# Shaping an antibody Fv against a response regulator

The starting design is an antibody Fv with no reliably predicted position on its target, a response regulator transcription factor from the FCB group of bacteria. All structures and outcomes here come from computation, not experiment.

Target, possibly a single domain of the protein: MERSTKITSTESGILQLLQKGFSNKKISKETGVTINTVKYHLKQIYKKLHAHNRVEAINKFKDINSKPHTQ

Starting design: VH: QVQLTESGPGLVAPSQSLSITCTVSGFSLTSYEVHWVRQPPGKGLEWLVVIFEDGSAAYNSALKSRLSISKDNSKSQVFLKMNSLQTDDTAMYYCARENYFDYWGQGTTLTVSS VL: DIELTQSPATLSVTPGDSVSLSCRASQSVDNELHWYQQKSHESPRLLIKYATTRMSGIPSRFSGSGSGTDFTLSINSVETEDFGMYFCQQSDDMPMTFGGGTKLEIK

Structure prediction before any mutation:
Amino acid sequence: MERSTKITSTESGILQLLQKGFSNKKISKETGVTINTVKYHLKQIYKKLHAHNRVEAINKFKDINSKPHTQ
Amino acid sequence: QVQLTESGPGLVAPSQSLSITCTVSGFSLTSYEVHWVRQPPGKGLEWLVVIFEDGSAAYNSALKSRLSISKDNSKSQVFLKMNSLQTDDTAMYYCARENYFDYWGQGTTLTVSS
Amino acid sequence: DIELTQSPATLSVTPGDSVSLSCRASQSVDNELHWYQQKSHESPRLLIKYATTRMSGIPSRFSGSGSGTDFTLSINSVETEDFGMYFCQQSDDMPMTFGGGTKLEIK
């Protein structure tokens, strides 16, 4: 579980802010964690989503959130 | 003035567990991440684990089954536990602040010997 | 894991010489490469963060350059207090890794 591909609640919170177009600095301010910690979480998110940048990560997160109703 | 200080048992027997404490001052554990790094005698540095200010942690996968990290923000303490010690775990153990390690403790020596 | 290869392993110089220490990463680490000095029986000391940013209190004879995979620490006019071990470290990906070090020693 700890090293699973699951998006954690912390990571989900960061992704929601990323979807709003927030910079790493604004995410840091909103969450109360440092910019370095935001960068770490984003890299984990990108790995878990198999994304290479913010735009790709946002799109893949949207896909996950919409998939429970596909079948 | 930022300071980190490690404390640990010094000498332990193989198969036992290590518990070492990093006590910090001059900064808050709610604002900065803390890392553990070790250095075997005469050898290079090996990163072990980080605990972020939000309490999340990331582990060196080579050691993941034997390591745990926790902290007590109110006591300004970070705790490292390592199970199933072997003689090649003999090293100096450091705690350090930030991902570019701007401040290091003076280190605590662990010797694993029968 | 990102491997950092430092070269040379040992660098023997006379005080006053200028030297360059190399750190090569197995994949790009952007600018997330940091340089440390370690003297015998001491903790490492951060010299340069993010490839090029010299830390407060570090003499101007130290400078860092490079990005991506190839990084250099330069010491202009080595002084006797500069002898010791030098390590690079990357913070781009977990696990964070260190180079094997370059020993700077008196000729």

Numbering runs sequentially along each chain, and VH and VL mark the antibody's residues.

## 1. VH D54N

Problem. VH D54, in CDR-H2, has no assignable partner while the pose is uncertain. Is the replacement D54N predicted to be deleterious to binding?

Solution. Yes, deleterious, and the pose stays unresolved. Asparagine keeps the shape but drops the charge, which suggests the charge is useful.

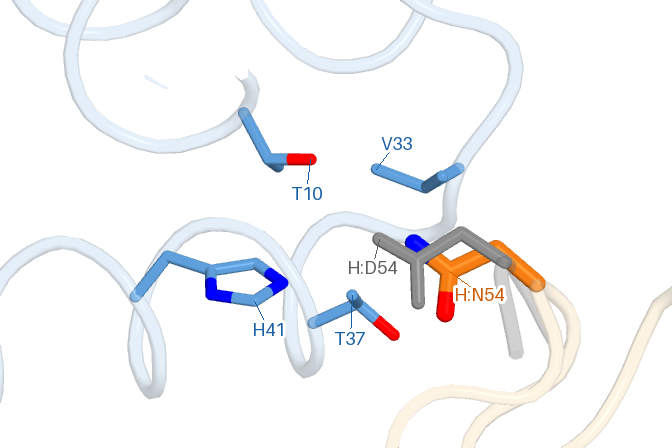
VH D54N near target T10, V33, T37 and H41, with the old side chain gray, the new one orange and target residues blue. Dashes in these pictures mark polar contacts in a single prediction; the text goes by what most predictions agree on, which may be fewer bonds.

## 2. VH N99S

Problem. VH N99, in CDR-H3, likewise lacks a known partner. Does shortening it to serine sacrifice predicted binding strength?

Solution. Yes, strength is sacrificed. No dependable pose emerges, so contacts cannot say why.

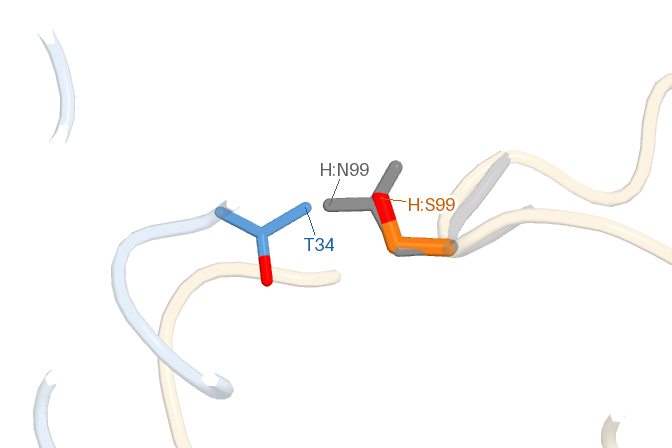
VH N99S near target T34, with the old binder laid onto the new pose.

## 3. VH Y59D

Problem. VH Y59 is a CDR-H2 aromatic with no established contact. Would the Y59D variant lose its modelled grip?

Solution. No, its grip stays about the same. The aspartate rests against target M1, at the chain's tip, for no evident benefit. The starting design is kept.

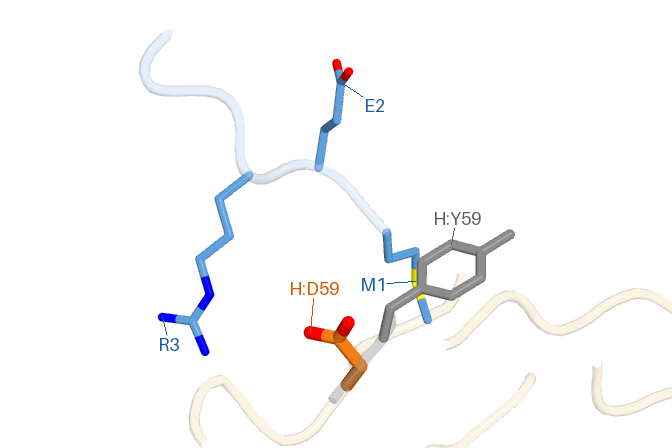
VH Y59D with target M1, E2 and R3.

## 4. VH N99Q

Problem. What would you expect if VH N99, its partners still unknown, were lengthened to glutamine?

Solution. Expect weaker binding, likely, again without a settled pose. Since a shorter and a longer polar side chain both do worse, asparagine's particular reach may matter.

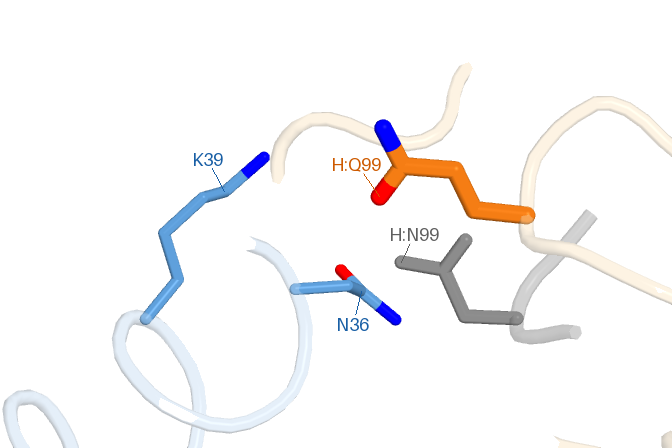
VH N99Q with target N36 and K39.

## 5. VH S31N

Problem. VH S31, in CDR-H1, has no contact we can assign. Is S31N deleterious to predicted binding?

Solution. No, it is neutral. The placement remains uncertain, and this small polar exchange is not carried forward.

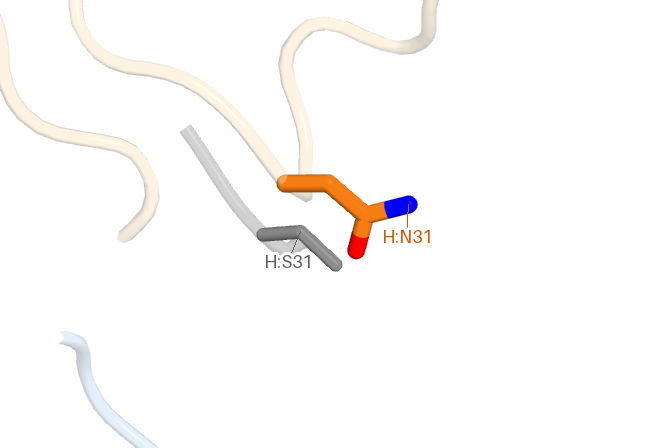
VH S31N, with no target residue close enough to draw.

## 6. VH D54E

Problem. Glutamate keeps the charge of the still unplaced VH D54 and extends its reach. Does D54E sacrifice computed binding strength?

Solution. No, strength is roughly preserved. The glutamate lies against target V33 and hydrogen-bonds to target H41. Set beside D54N, this suggests that charge matters more than length. With no clear gain, aspartate stays.

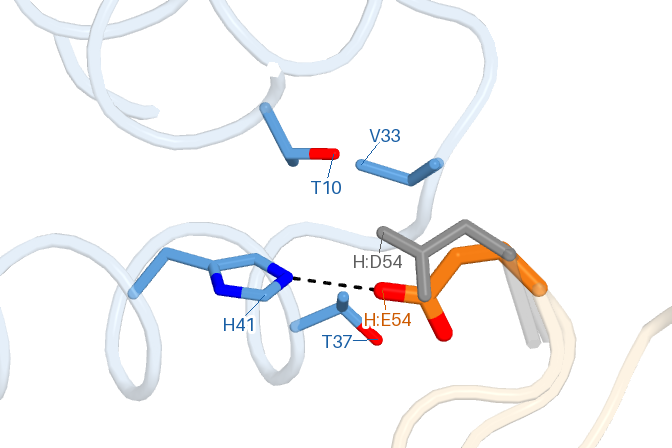
VH D54E with target T10, V33, T37 and H41.

## 7. VH Y100M

Problem. VH Y100, in CDR-H3, has no defined partner. With a flexible methionine there, would the modelled grip loosen?

Solution. No, it stays much the same. Methionine makes no consistent contact with the target, so this position may contribute little directly. Tyrosine remains.

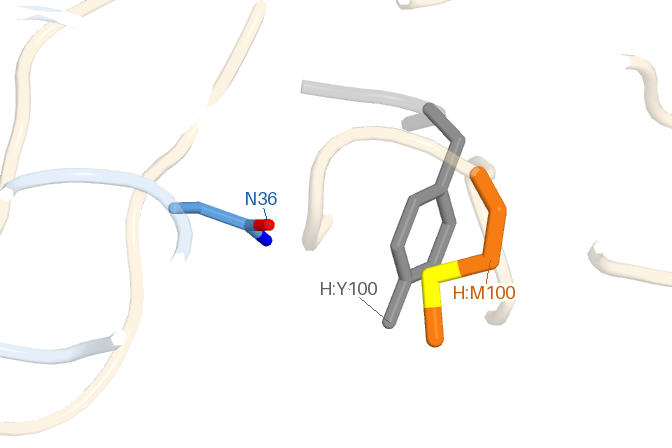
VH Y100M near target N36.

## 8. VH E53L

Problem. VH E53 is a CDR-H2 acid whose contacts are undetermined. What would you expect from the hydrophobic replacement E53L?

Solution. Expect weaker binding, and still no trustworthy pose. Leucine's side chain cannot accept hydrogen bonds, which may be what this position needs.

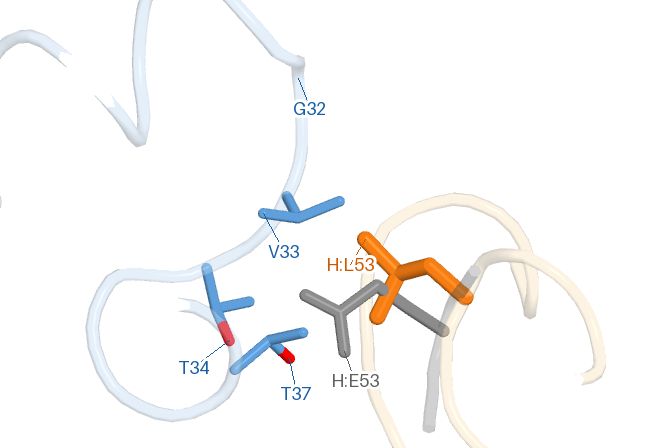
VH E53L with target G32, V33, T34 and T37.

## 9. VH E98T

Problem. VH E98, in CDR-H3, also has no identified partner. Is the smaller, uncharged threonine predicted to be deleterious?

Solution. No; it is advantageous, and this variant becomes the best design so far. Threonine has no persistent target contact, so contacts do not explain the gain. Perhaps the glutamate's charge was unwelcome here.

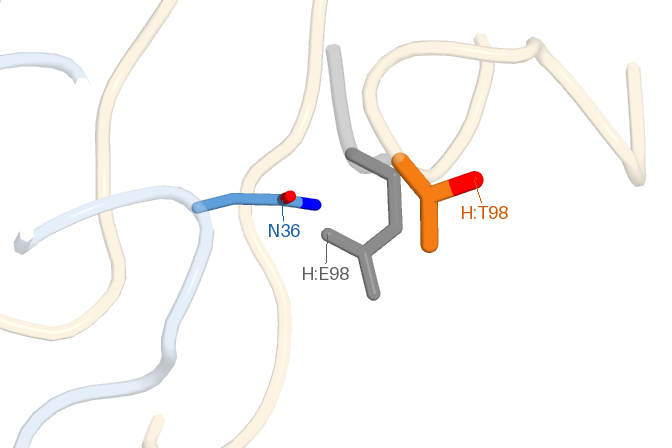
VH E98T near target N36.

## 10. VL D93L

Problem. In the best design so far, VL D93 of CDR-L3 forms a salt bridge with target K47. Does D93L sacrifice predicted binding strength?

Solution. Yes, a great deal, and the pose becomes unreliable. Leucine cannot pair with lysine's positive charge, so the bridge was probably an anchor. Aspartate stays.

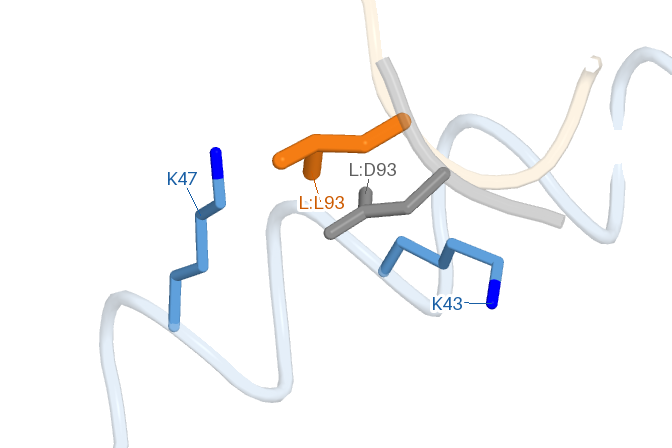
VL D93L with target K43 and K47.

## 11. VH F52Y

Problem. VH F52, in CDR-H2, leans on target T37 and Y40. If F52Y added a hydroxyl to the ring, would the modelled grip loosen?

Solution. No, it would tighten, and F52Y joins E98T in the best design so far. Tyrosine keeps those contacts and also reaches target N36. Elsewhere, VH E33 meets target N36 and VH S56 meets target Y40, while VH D54 leaves target V33. The slightly longer, more polar ring plausibly fits this polar helical surface better.

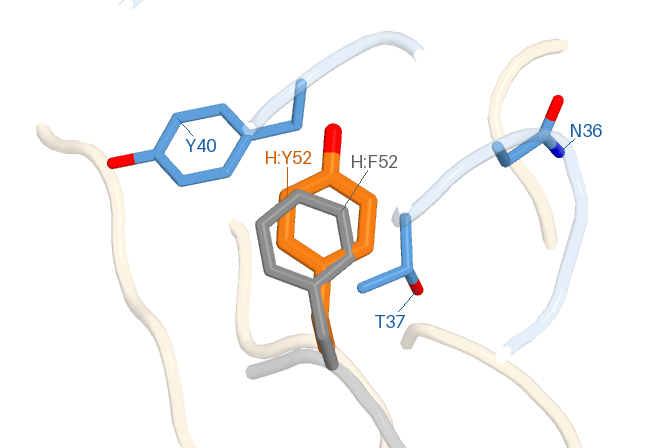
VH F52Y with target N36, T37 and Y40.

## 12. VH D54N

Problem. VH D54 now hydrogen-bonds to target H41. What would you expect from D54N in this background?

Solution. Expect much weaker binding, with no clear pose left. Asparagine can form hydrogen bonds too, so the likely loss is the carboxylate, a stronger acceptor for histidine.

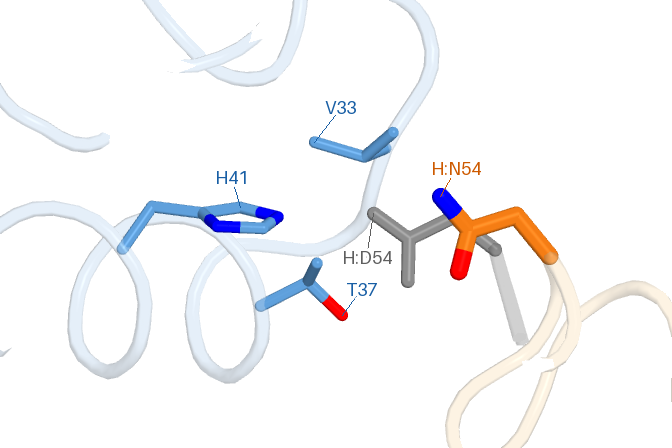
VH D54N with target V33, T37 and H41, the variant laid onto the earlier design's pose.

## 13. VH S56E

Problem. VH S56, in CDR-H2, sits against target Y40. Is the larger, acidic replacement S56E deleterious to predicted binding?

Solution. Yes, deleterious, although glutamate touches both target Y40 and H41. The contacts alone do not account for this; another negative charge near VH D54 may be costly. Serine stays.

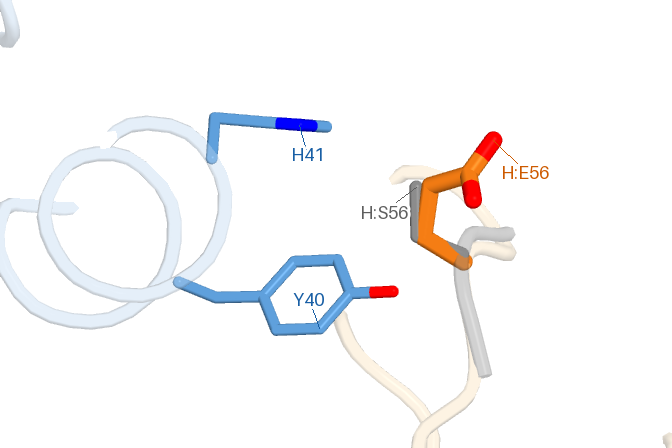
VH S56E with target Y40 and H41.

## 14. VH D54H

Problem. Does D54H, which puts an imidazole ring where VH D54 hydrogen-bonds to target H41, sacrifice computed binding strength?

Solution. Yes, severely, and the pose is no longer dependable. Glutamate was tolerated while asparagine and histidine were not, which points to a need for negative charge.

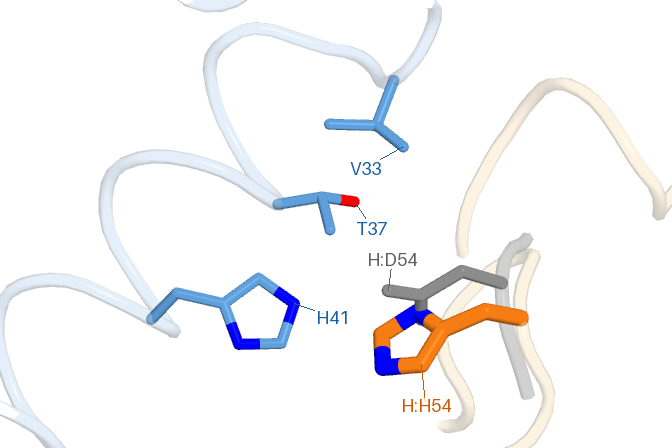
VH D54H with target V33, T37 and H41.

## 15. VH T98W

Problem. VH T98 makes no lasting contact with the target. With a bulky tryptophan there, would the modelled grip loosen?

Solution. No, it would tighten greatly, and the replacement is kept. Tryptophan lies across target T34, I35 and N36, at the start of a helix. Its broad ring probably fills space that threonine left empty, outweighing the loss of the VH S56 contact and the VH A57 backbone hydrogen bond, both with target Y40.

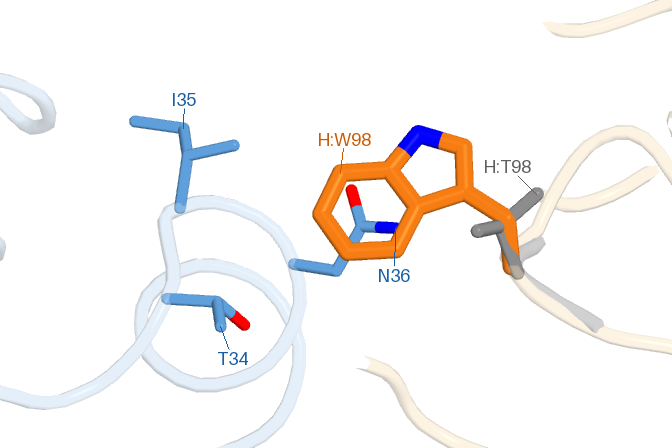
VH T98W with target T34, I35 and N36.

## What this target asks of a binder

The best design overall carries VH F52Y and VH E98W, the latter by way of threonine. It is predicted to bind far better than the start, with moderate confidence in the interface.

Final design: VH: QVQLTESGPGLVAPSQSLSITCTVSGFSLTSYEVHWVRQPPGKGLEWLVVIYEDGSAAYNSALKSRLSISKDNSKSQVFLKMNSLQTDDTAMYYCARWNYFDYWGQGTTLTVSS VL: DIELTQSPATLSVTPGDSVSLSCRASQSVDNELHWYQQKSHESPRLLIKYATTRMSGIPSRFSGSGSGTDFTLSINSVETEDFGMYFCQQSDDMPMTFGGGTKLEIK

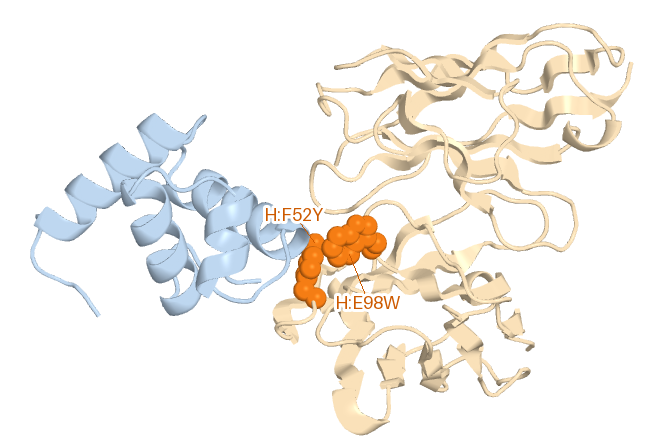
The final complex, with the target pale blue, the binder pale orange and side chains that differ from the start as orange spheres.

The predictions favor aromatic side chains against the target's loop and adjoining helix: VH W98 on target T34, I35 and N36, and VH Y52 on target N36, T37 and Y40. VH A58 and VL M94 also touch target Y40.

They favor hydrogen-bonding groups around those rings. VH E33 and N99 bond to target N36, VH E53 to target T34 and T37, and an acid at VH 54 to target H41.

They also favor acids facing the helix's lysines: VL E32, D92 and D93 pair with target K39, K43 and K47, respectively, though only D93 was tested by replacement.

The predictions argue against leucine at VH 53 or VL 93, removing the charge at VH 54, resizing VH N99, and glutamate at VH 56 or 98.